A phenylalanine on one of the target's helices lay at the heart of this site, with a methionine nearby and a largely hydrophobic stretch of beta sheet alongside. The target was a dithiol-disulfide isomerase from Carnobacterium, and we began with a helical minibinder of 63 residues.

Here is the target: MVERTKQVELFLFINPISHDSLKMEEEAFKFIDTYENNSQITIYPYHNTHTLYSYMIKNQLSFENATLWNNLHNDSYHLSLAFIAASIQGKKKGRRFLMDLQRKMMNQNELLSKDLVIDAAKKANLDVEMFLVDFHSTFVQKLFLSDQNFSQAMGIRETPSCLLVITDEEKKATLIENFITAEDLYQMV

And here is the starting binder: MTEEQKEKRIDNLADVFVEFVDDADEPIKDFLKKNGFAEEDAELVIKLYKERKPAFDKENGKQ

Predicted starting complex, target first:
């Protein structure tokens, strides 16, 4: 019998400012780029008081440092909105925008700034004027809230998390609340 | 996507939401819209969720 076509869907719940989230994004896209069957990824930026506390604890940062807390909050929020705005122009463009920006911030220690965001938008081939309008819009803020509401409704407590949905003869869905590699994903599909 | 694959996907997602989502149609609708479901397919996911949730909750002690 010929192998039946399996459908694999990944839903990533990520903290945009977290190196752990960037690493899991990289592993998930490594899997998707090399998996020959029907597959896709959707990214949910998930940012709230709990995810920020968890991030700060994991990185041995004092959450009692109000200035640091506010800076991390603002970075996570603005990066989330920017990602959503970029994604309006295409999922692949949004992905390239987000991960390029995350790599600069986390691997090259660059601070989030207007210039850095615009440079990432140009590198991702976005219409920069349209992107900036969307980035500052109430429409994108509503899309951000929608992502938060869904993530919360699914019971997501930690980032990164991955909902793996496999649809074939037997239905399977797994919520993974810890780091996972591309090899782990191959073994689960 | 074949019609059979779409039906299996709808069926599977309904069970995912039954397991994880306790009391929220709107987040499910938002997910389906973001992920490109046609309105009639999204309505079917929500219908199956509503039909299956009570039995799932009773079996798992959530009543």
């Amino acid at each position: 019998m010929v192998e039946r076509t399996k459908q694999v869907e990944l839903f990533l719940f990520i903290n945009p400012i977290s190196h752990d989230s960037l690493k899991m994004e990289e592993e998930a896209f490594k899997f998707i780029d090399t998996y020959e069957n029907n597959s896709q990824i959707t990214i949910y930026p998930y940012h709230n008081t709990h995810t920020l506390y968890s991030y700060m604890i994991k990185n041995q940062l004092s959450f009692e440092n109000a200035t640091l807390w506010n800076n991390l909050h603002n970075d996570s929020y603005h990066l989330s909105l920017a990602f959503i705005a970029a994604s309006i122009q295409g999922k692949k463009k949004g992905r390239r925008f987000l991960m390029d920006l995350q790599r600069k911030m986390m691997n090259q220690n660059e601070l989030l700034s207007k210039d850095l965001v615009i440079d990432a938008a140009k590198k991702a081939n976005l219409d920069v004027e349209m992107f900036l309008v969307d980035f500052h819009s109430t429409f994108v803020q509503k899309l951000f809230l929608s992502d938060q509401n869904f993530s919360q409704a699914m019971g997501i407590r930690e980032t990164p998390s991955c909902l793996l949905v496999i649809t074939d003869e037997e239905k399977k869905a797994t919520l993974i609340e810890n780091f996972i590699t591309a090899e782990d994903l191959y073994q689960m599909v | 996507m074949t019609e059979e694959q779409k039906e299996k996907r709808i069926d599977n997602l309904a069970d995912v939401f039954v397991e994880f989502v306790d009391d929220a149609d709107e987040p499910i609708k938002d997910f389906l819209k973001k992920n490109g479901f046609a309105e009639e397919d999204a309505e079917l996911v929500i219908k199956l969720y509503k039909e299956r949730k009570p039995a799932f909750d009773k079996e798992n002690g959530k009543q």

Every structure and binding effect you will hear about was computed, and however reasonable it sounds, none was measured.

That phenylalanine was the target's Phe150, and the binder surrounded it with Phe17, Pro27 and Phe31. The binder's first helix also reached across the target's sheet toward a charged loop. A script chose the mutations, each made on the best design so far, which I'll call the parent.

Round one was Arg9Pro, flagged in the prediction as probably far looser than the parent. The binder's Arg9 had rested against the target's Glu9 in a salt bridge, and with proline no reliable placement emerged. Proline removes the charge and tends to disrupt a helix, and either could have mattered.

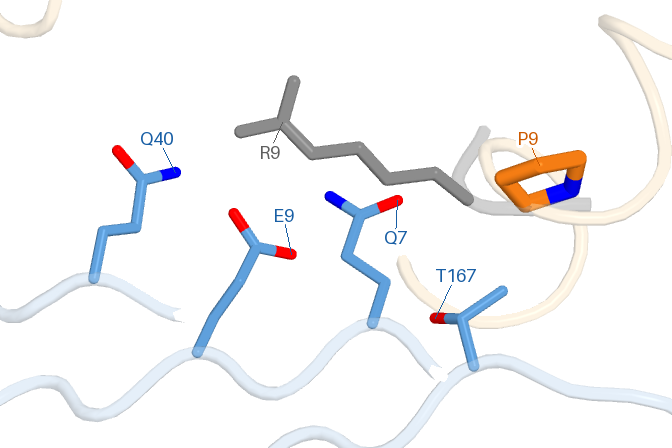
Arg9Pro overlaid on the parent's pose near the target's Gln7, Glu9, Gln40 and Thr167, with the old side chain gray, the new one orange and target residues blue. These views use one predicted model apiece and draw its polar contacts as dashes; some don't hold up in repeat predictions, and the text doesn't count them.

With Asn12Leu, also in the first helix, the modelled interface was better than the parent's. Asparagine had hydrogen bonded to the target's Thr167 and the backbone of Ile166, and touched Lys171. Leucine lay against Val165, Lys171, Lys172 and Ala173, so this spot apparently favored nonpolar packing. Elsewhere, the binder's Lys8 and Asp15 lost their salt bridges to the target's Glu169 and Lys171, while its Arg52 no longer sat near the like charge of Lys171. This became the parent.

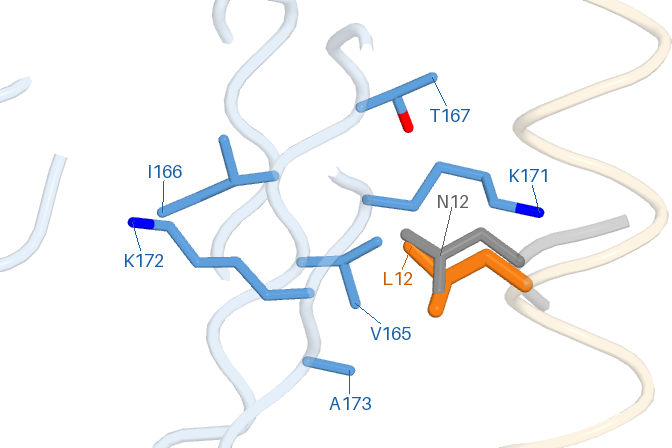
Asn12Leu with the target's Val165, Ile166, Thr167, Lys171, Lys172 and Ala173.

In the second helix, Phe31Met pushed predicted binding sharply downward. The binder's ring had nestled among the target's Phe11, Tyr44 and Phe150, whereas the methionine variant could not be docked with confidence. A flexible chain is presumably a poor substitute for a flat ring in such aromatic company.

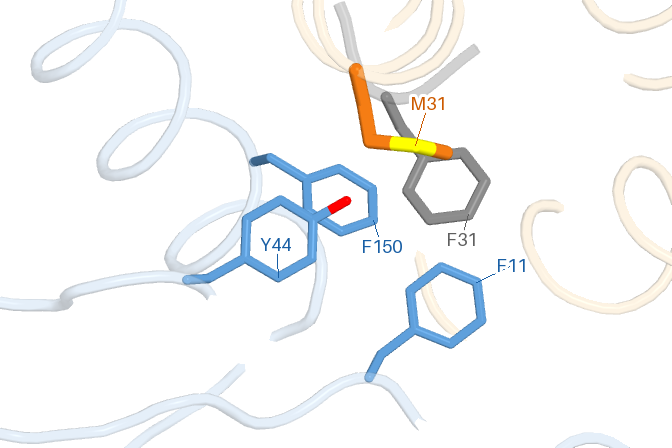
Phe31Met among the target's Phe11, Tyr44 and Phe150.

The Leu13Tyr variant was a keeper, predicted to bind the target better. From the first helix, leucine had only grazed the target's Val165. Tyrosine reached Glu9, Phe11 and Val165 and hydrogen bonded to Glu9. That seems to have outweighed the contacts lost between the binder's Met1, Val16 and Phe17 and the target's Gln7, Leu163 and Met154, respectively. The parent now carried both Leu12 and Tyr13.

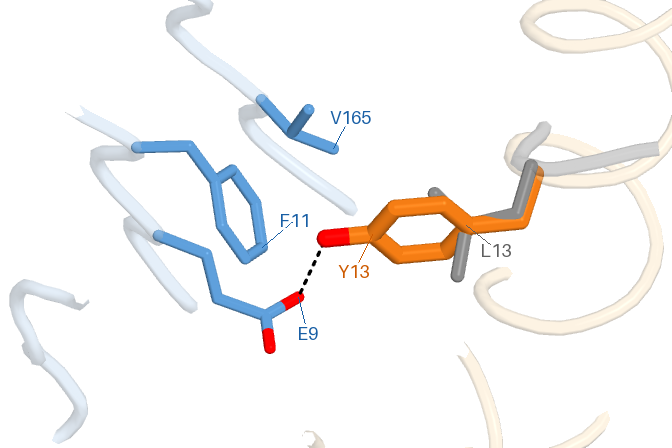
Leu13Tyr beside the target's Glu9, Phe11 and Val165.

For Phe31Gln, the computed verdict was severely detrimental. The packing against the target's Phe11, Tyr44 and Phe150 gave way to an uncertain binding mode. With both a nonpolar and a polar replacement faring badly, the ring itself was probably what this pocket favored.

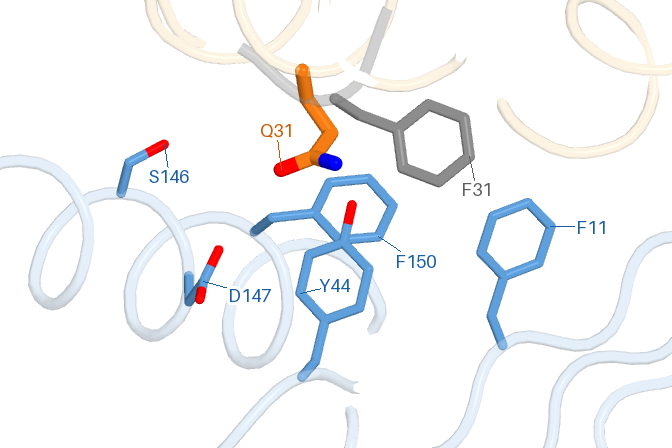
Phe31Gln superimposed on the parent's pose, with the target's Phe11, Tyr44, Ser146, Asp147 and Phe150.

Tyr13Trp was flagged as probably much looser than the parent. Tryptophan still hydrogen bonded to the target's Glu9 and touched Phe11 and Val165, but traded packing on Glu9 for Leu163. The binder's Val16 picked up the target's Ala173, and its Asn35 lost a hydrogen bond to Thr42. Perhaps the larger ring shifted the fit, though these contacts hardly explain so large a drop.

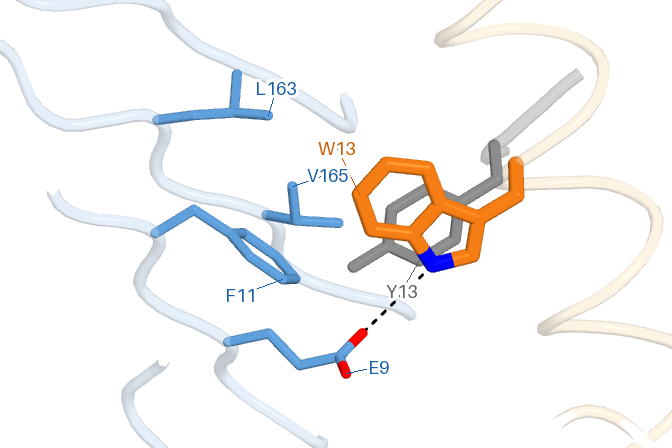
Tyr13Trp with the target's Glu9, Phe11, Leu163 and Val165.

The interface predicted for Pro27Tyr was far worse than the parent's. In the second helix, proline had sat against the target's Asn149, Phe150 and Ala153, and the tyrosine variant found no convincing pose. My inference is that there was too little room for a big ring against that helix.

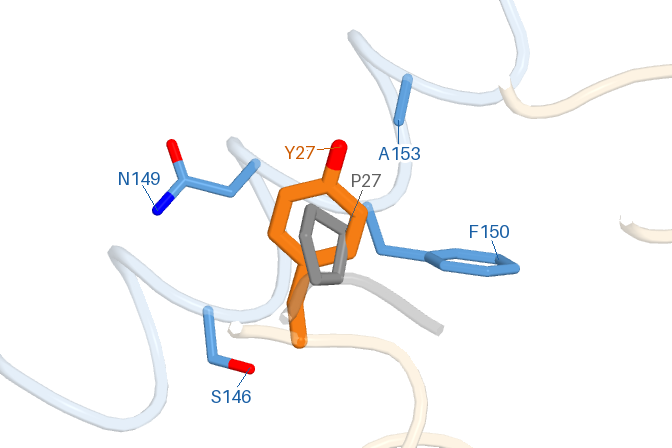
Pro27Tyr facing the target's Ser146, Asn149, Phe150 and Ala153.

Val21Ile, in the loop between those binder helices, moved predicted binding essentially nowhere. Valine touched the target's Ala153 and Met154, and isoleucine added Phe150. The extra methyl group was evidently tolerated without paying off, so the parent kept valine.

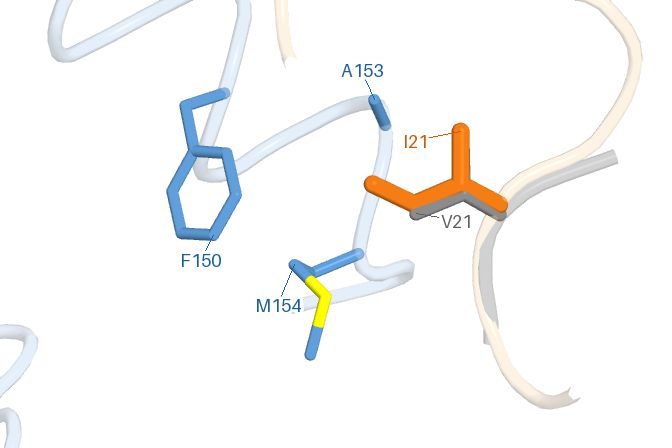
Val21Ile next to the target's Phe150, Ala153 and Met154.

The Lys34Ile variant was one to drop, expected to bind far worse. From the second helix, lysine had lain along the target's Tyr44 and formed a salt bridge with Asp147. Isoleucine only brushed Ser146 and Asp147. It probably lacked both the reach and the charge for that job.

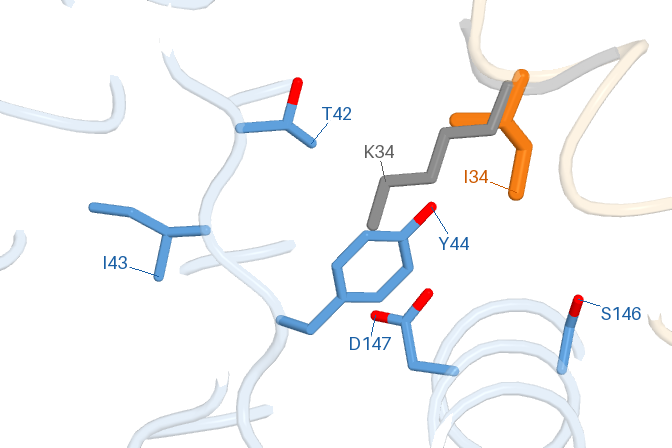
Lys34Ile near the target's Thr42, Ile43, Tyr44, Ser146 and Asp147.

On Ala24Phe, the prediction came back strongly detrimental. This loop alanine had been in slight contact with the target's Ala153, and phenylalanine made no lasting contact at all, although the binder's Phe17 regained Met154. The contacts leave the size of the loss unexplained.

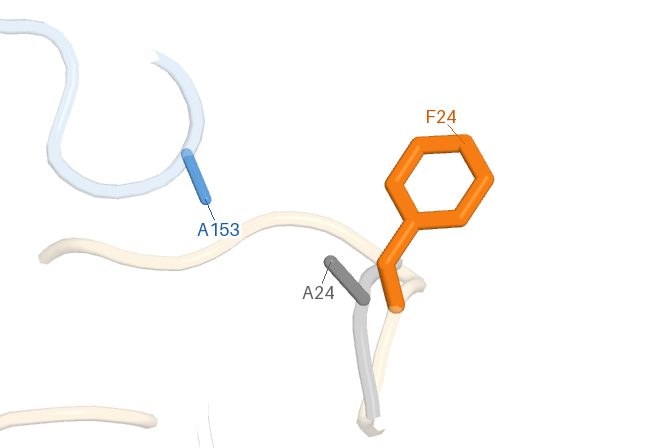
Ala24Phe and the target's Ala153.

Tyr13Arg was flagged as probably far weaker in binding than the parent. Tyrosine's hydrogen bond and packing were replaced by no dependable pose at all. You might expect arginine to pair with the target's Glu9, but a positive charge may sit poorly beside Phe11 and Val165, and close to the binder's own Arg9.

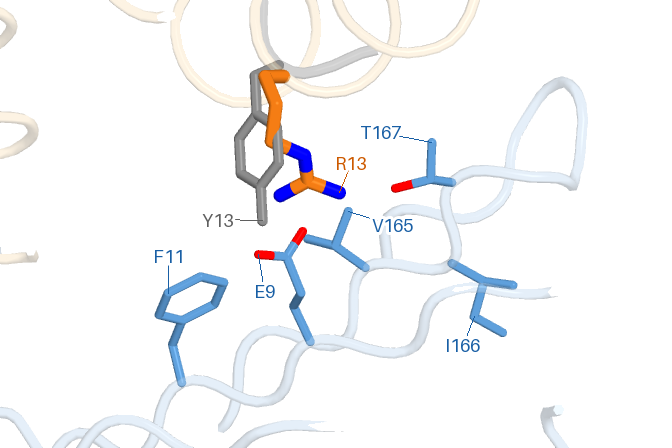
Tyr13Arg placed on the parent's pose, with the target's Glu9, Phe11, Val165, Ile166 and Thr167.

With Tyr13Met, the modelled interface was worse than the parent's. Methionine kept the target's Val165 but lost Glu9 and Phe11, and new contacts from the binder's Val16 to Leu163 and Lys34 to Thr42 did not make up for it. Taking leucine, tryptophan and arginine into account too, this position seemed to favor tyrosine's particular combination of ring size and hydroxyl.

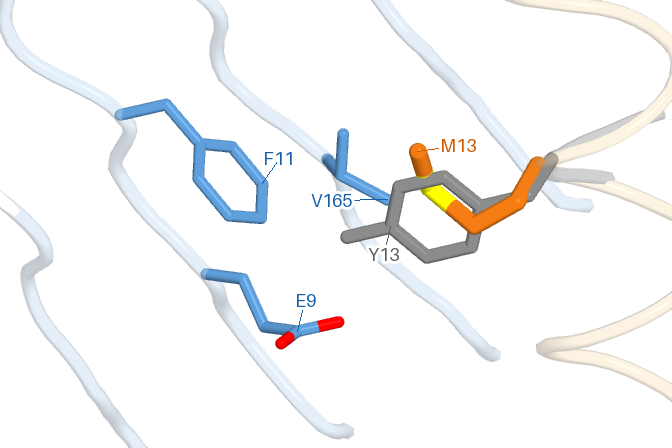
Tyr13Met beside the target's Glu9, Phe11 and Val165.

Arg9Phe drove predicted binding steeply downward. The salt bridge to the target's Glu9 vanished, and the ring settled on Gln7 and Thr167. The binder's Tyr13 also lost its hydrogen bond and packing with Glu9. In return, the binder's Asp11 and Asp15 paired with the target's Lys172 and its Val16 touched Ala173, which was apparently poor compensation.

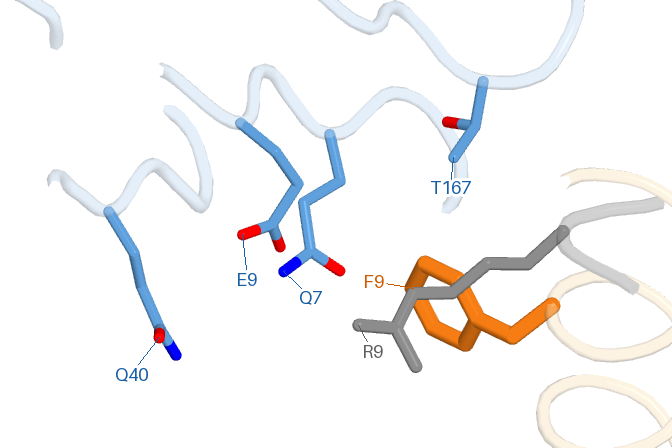
Arg9Phe among the target's Gln7, Glu9, Gln40 and Thr167.

The Arg9Tyr variant was a discard, predicted to bind much worse. The arginine's salt bridge was gone, and the model could not settle on a complex. Proline, phenylalanine and tyrosine all lack a positive charge, which suggests that pairing with the target's Glu9 was what counted here.

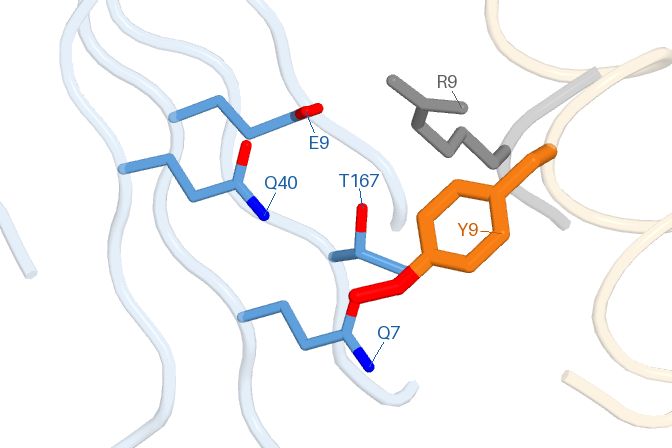
Arg9Tyr with the target's Gln7, Glu9, Gln40 and Thr167.

For Gln5Val, the computed verdict was inconsequential. Near the start of the first helix, glutamine had hydrogen bonded to the backbone of the target's Thr5, and valine simply leaned on that residue. The trade looked about even, and glutamine stayed.

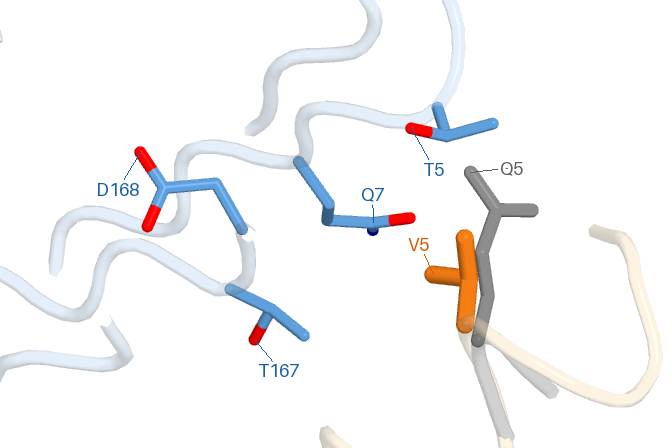
Gln5Val near the target's Thr5, Gln7, Thr167 and Asp168.

So the best design carried Asn12Leu and Leu13Tyr. It was predicted to bind far better than the starting design, with a confidently modelled interface.

Here is its sequence: MTEEQKEKRIDLYADVFVEFVDDADEPIKDFLKKNGFAEEDAELVIKLYKERKPAFDKENGKQ

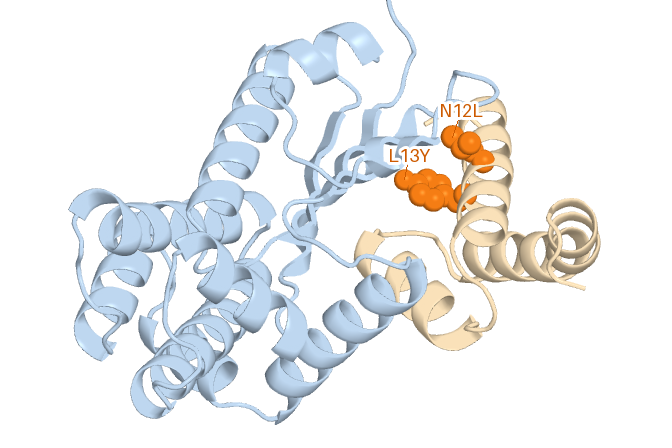
The whole final complex, with the target pale blue, the binder pale orange and the side chains changed from the start as orange spheres.

What did this target want from a binder? On the first helix, the predictions favored a positive Arg9 opposite the target's Glu9, a nonpolar Leu12 on Val165 and Thr167, and Tyr13 covering Phe11 and Val165 while hydrogen bonding to Glu9. On the second, they favored a compact Pro27 against the target's helix, an aromatic Phe31 among Phe11, Tyr44 and Phe150, and a long, positive Lys34 reaching Asp147. The binder's Phe17, Phe20, Asp30 and Asn35 also made contact, but were never varied.

Binder positions 5 and 21 each accepted a modest change without predicted gain. The predictions argued against removing the charge at 9 or 34, giving up the ring at 31, putting bulky aromatics at 24 or 27, and exchanging Tyr13 for something larger, charged or merely hydrophobic.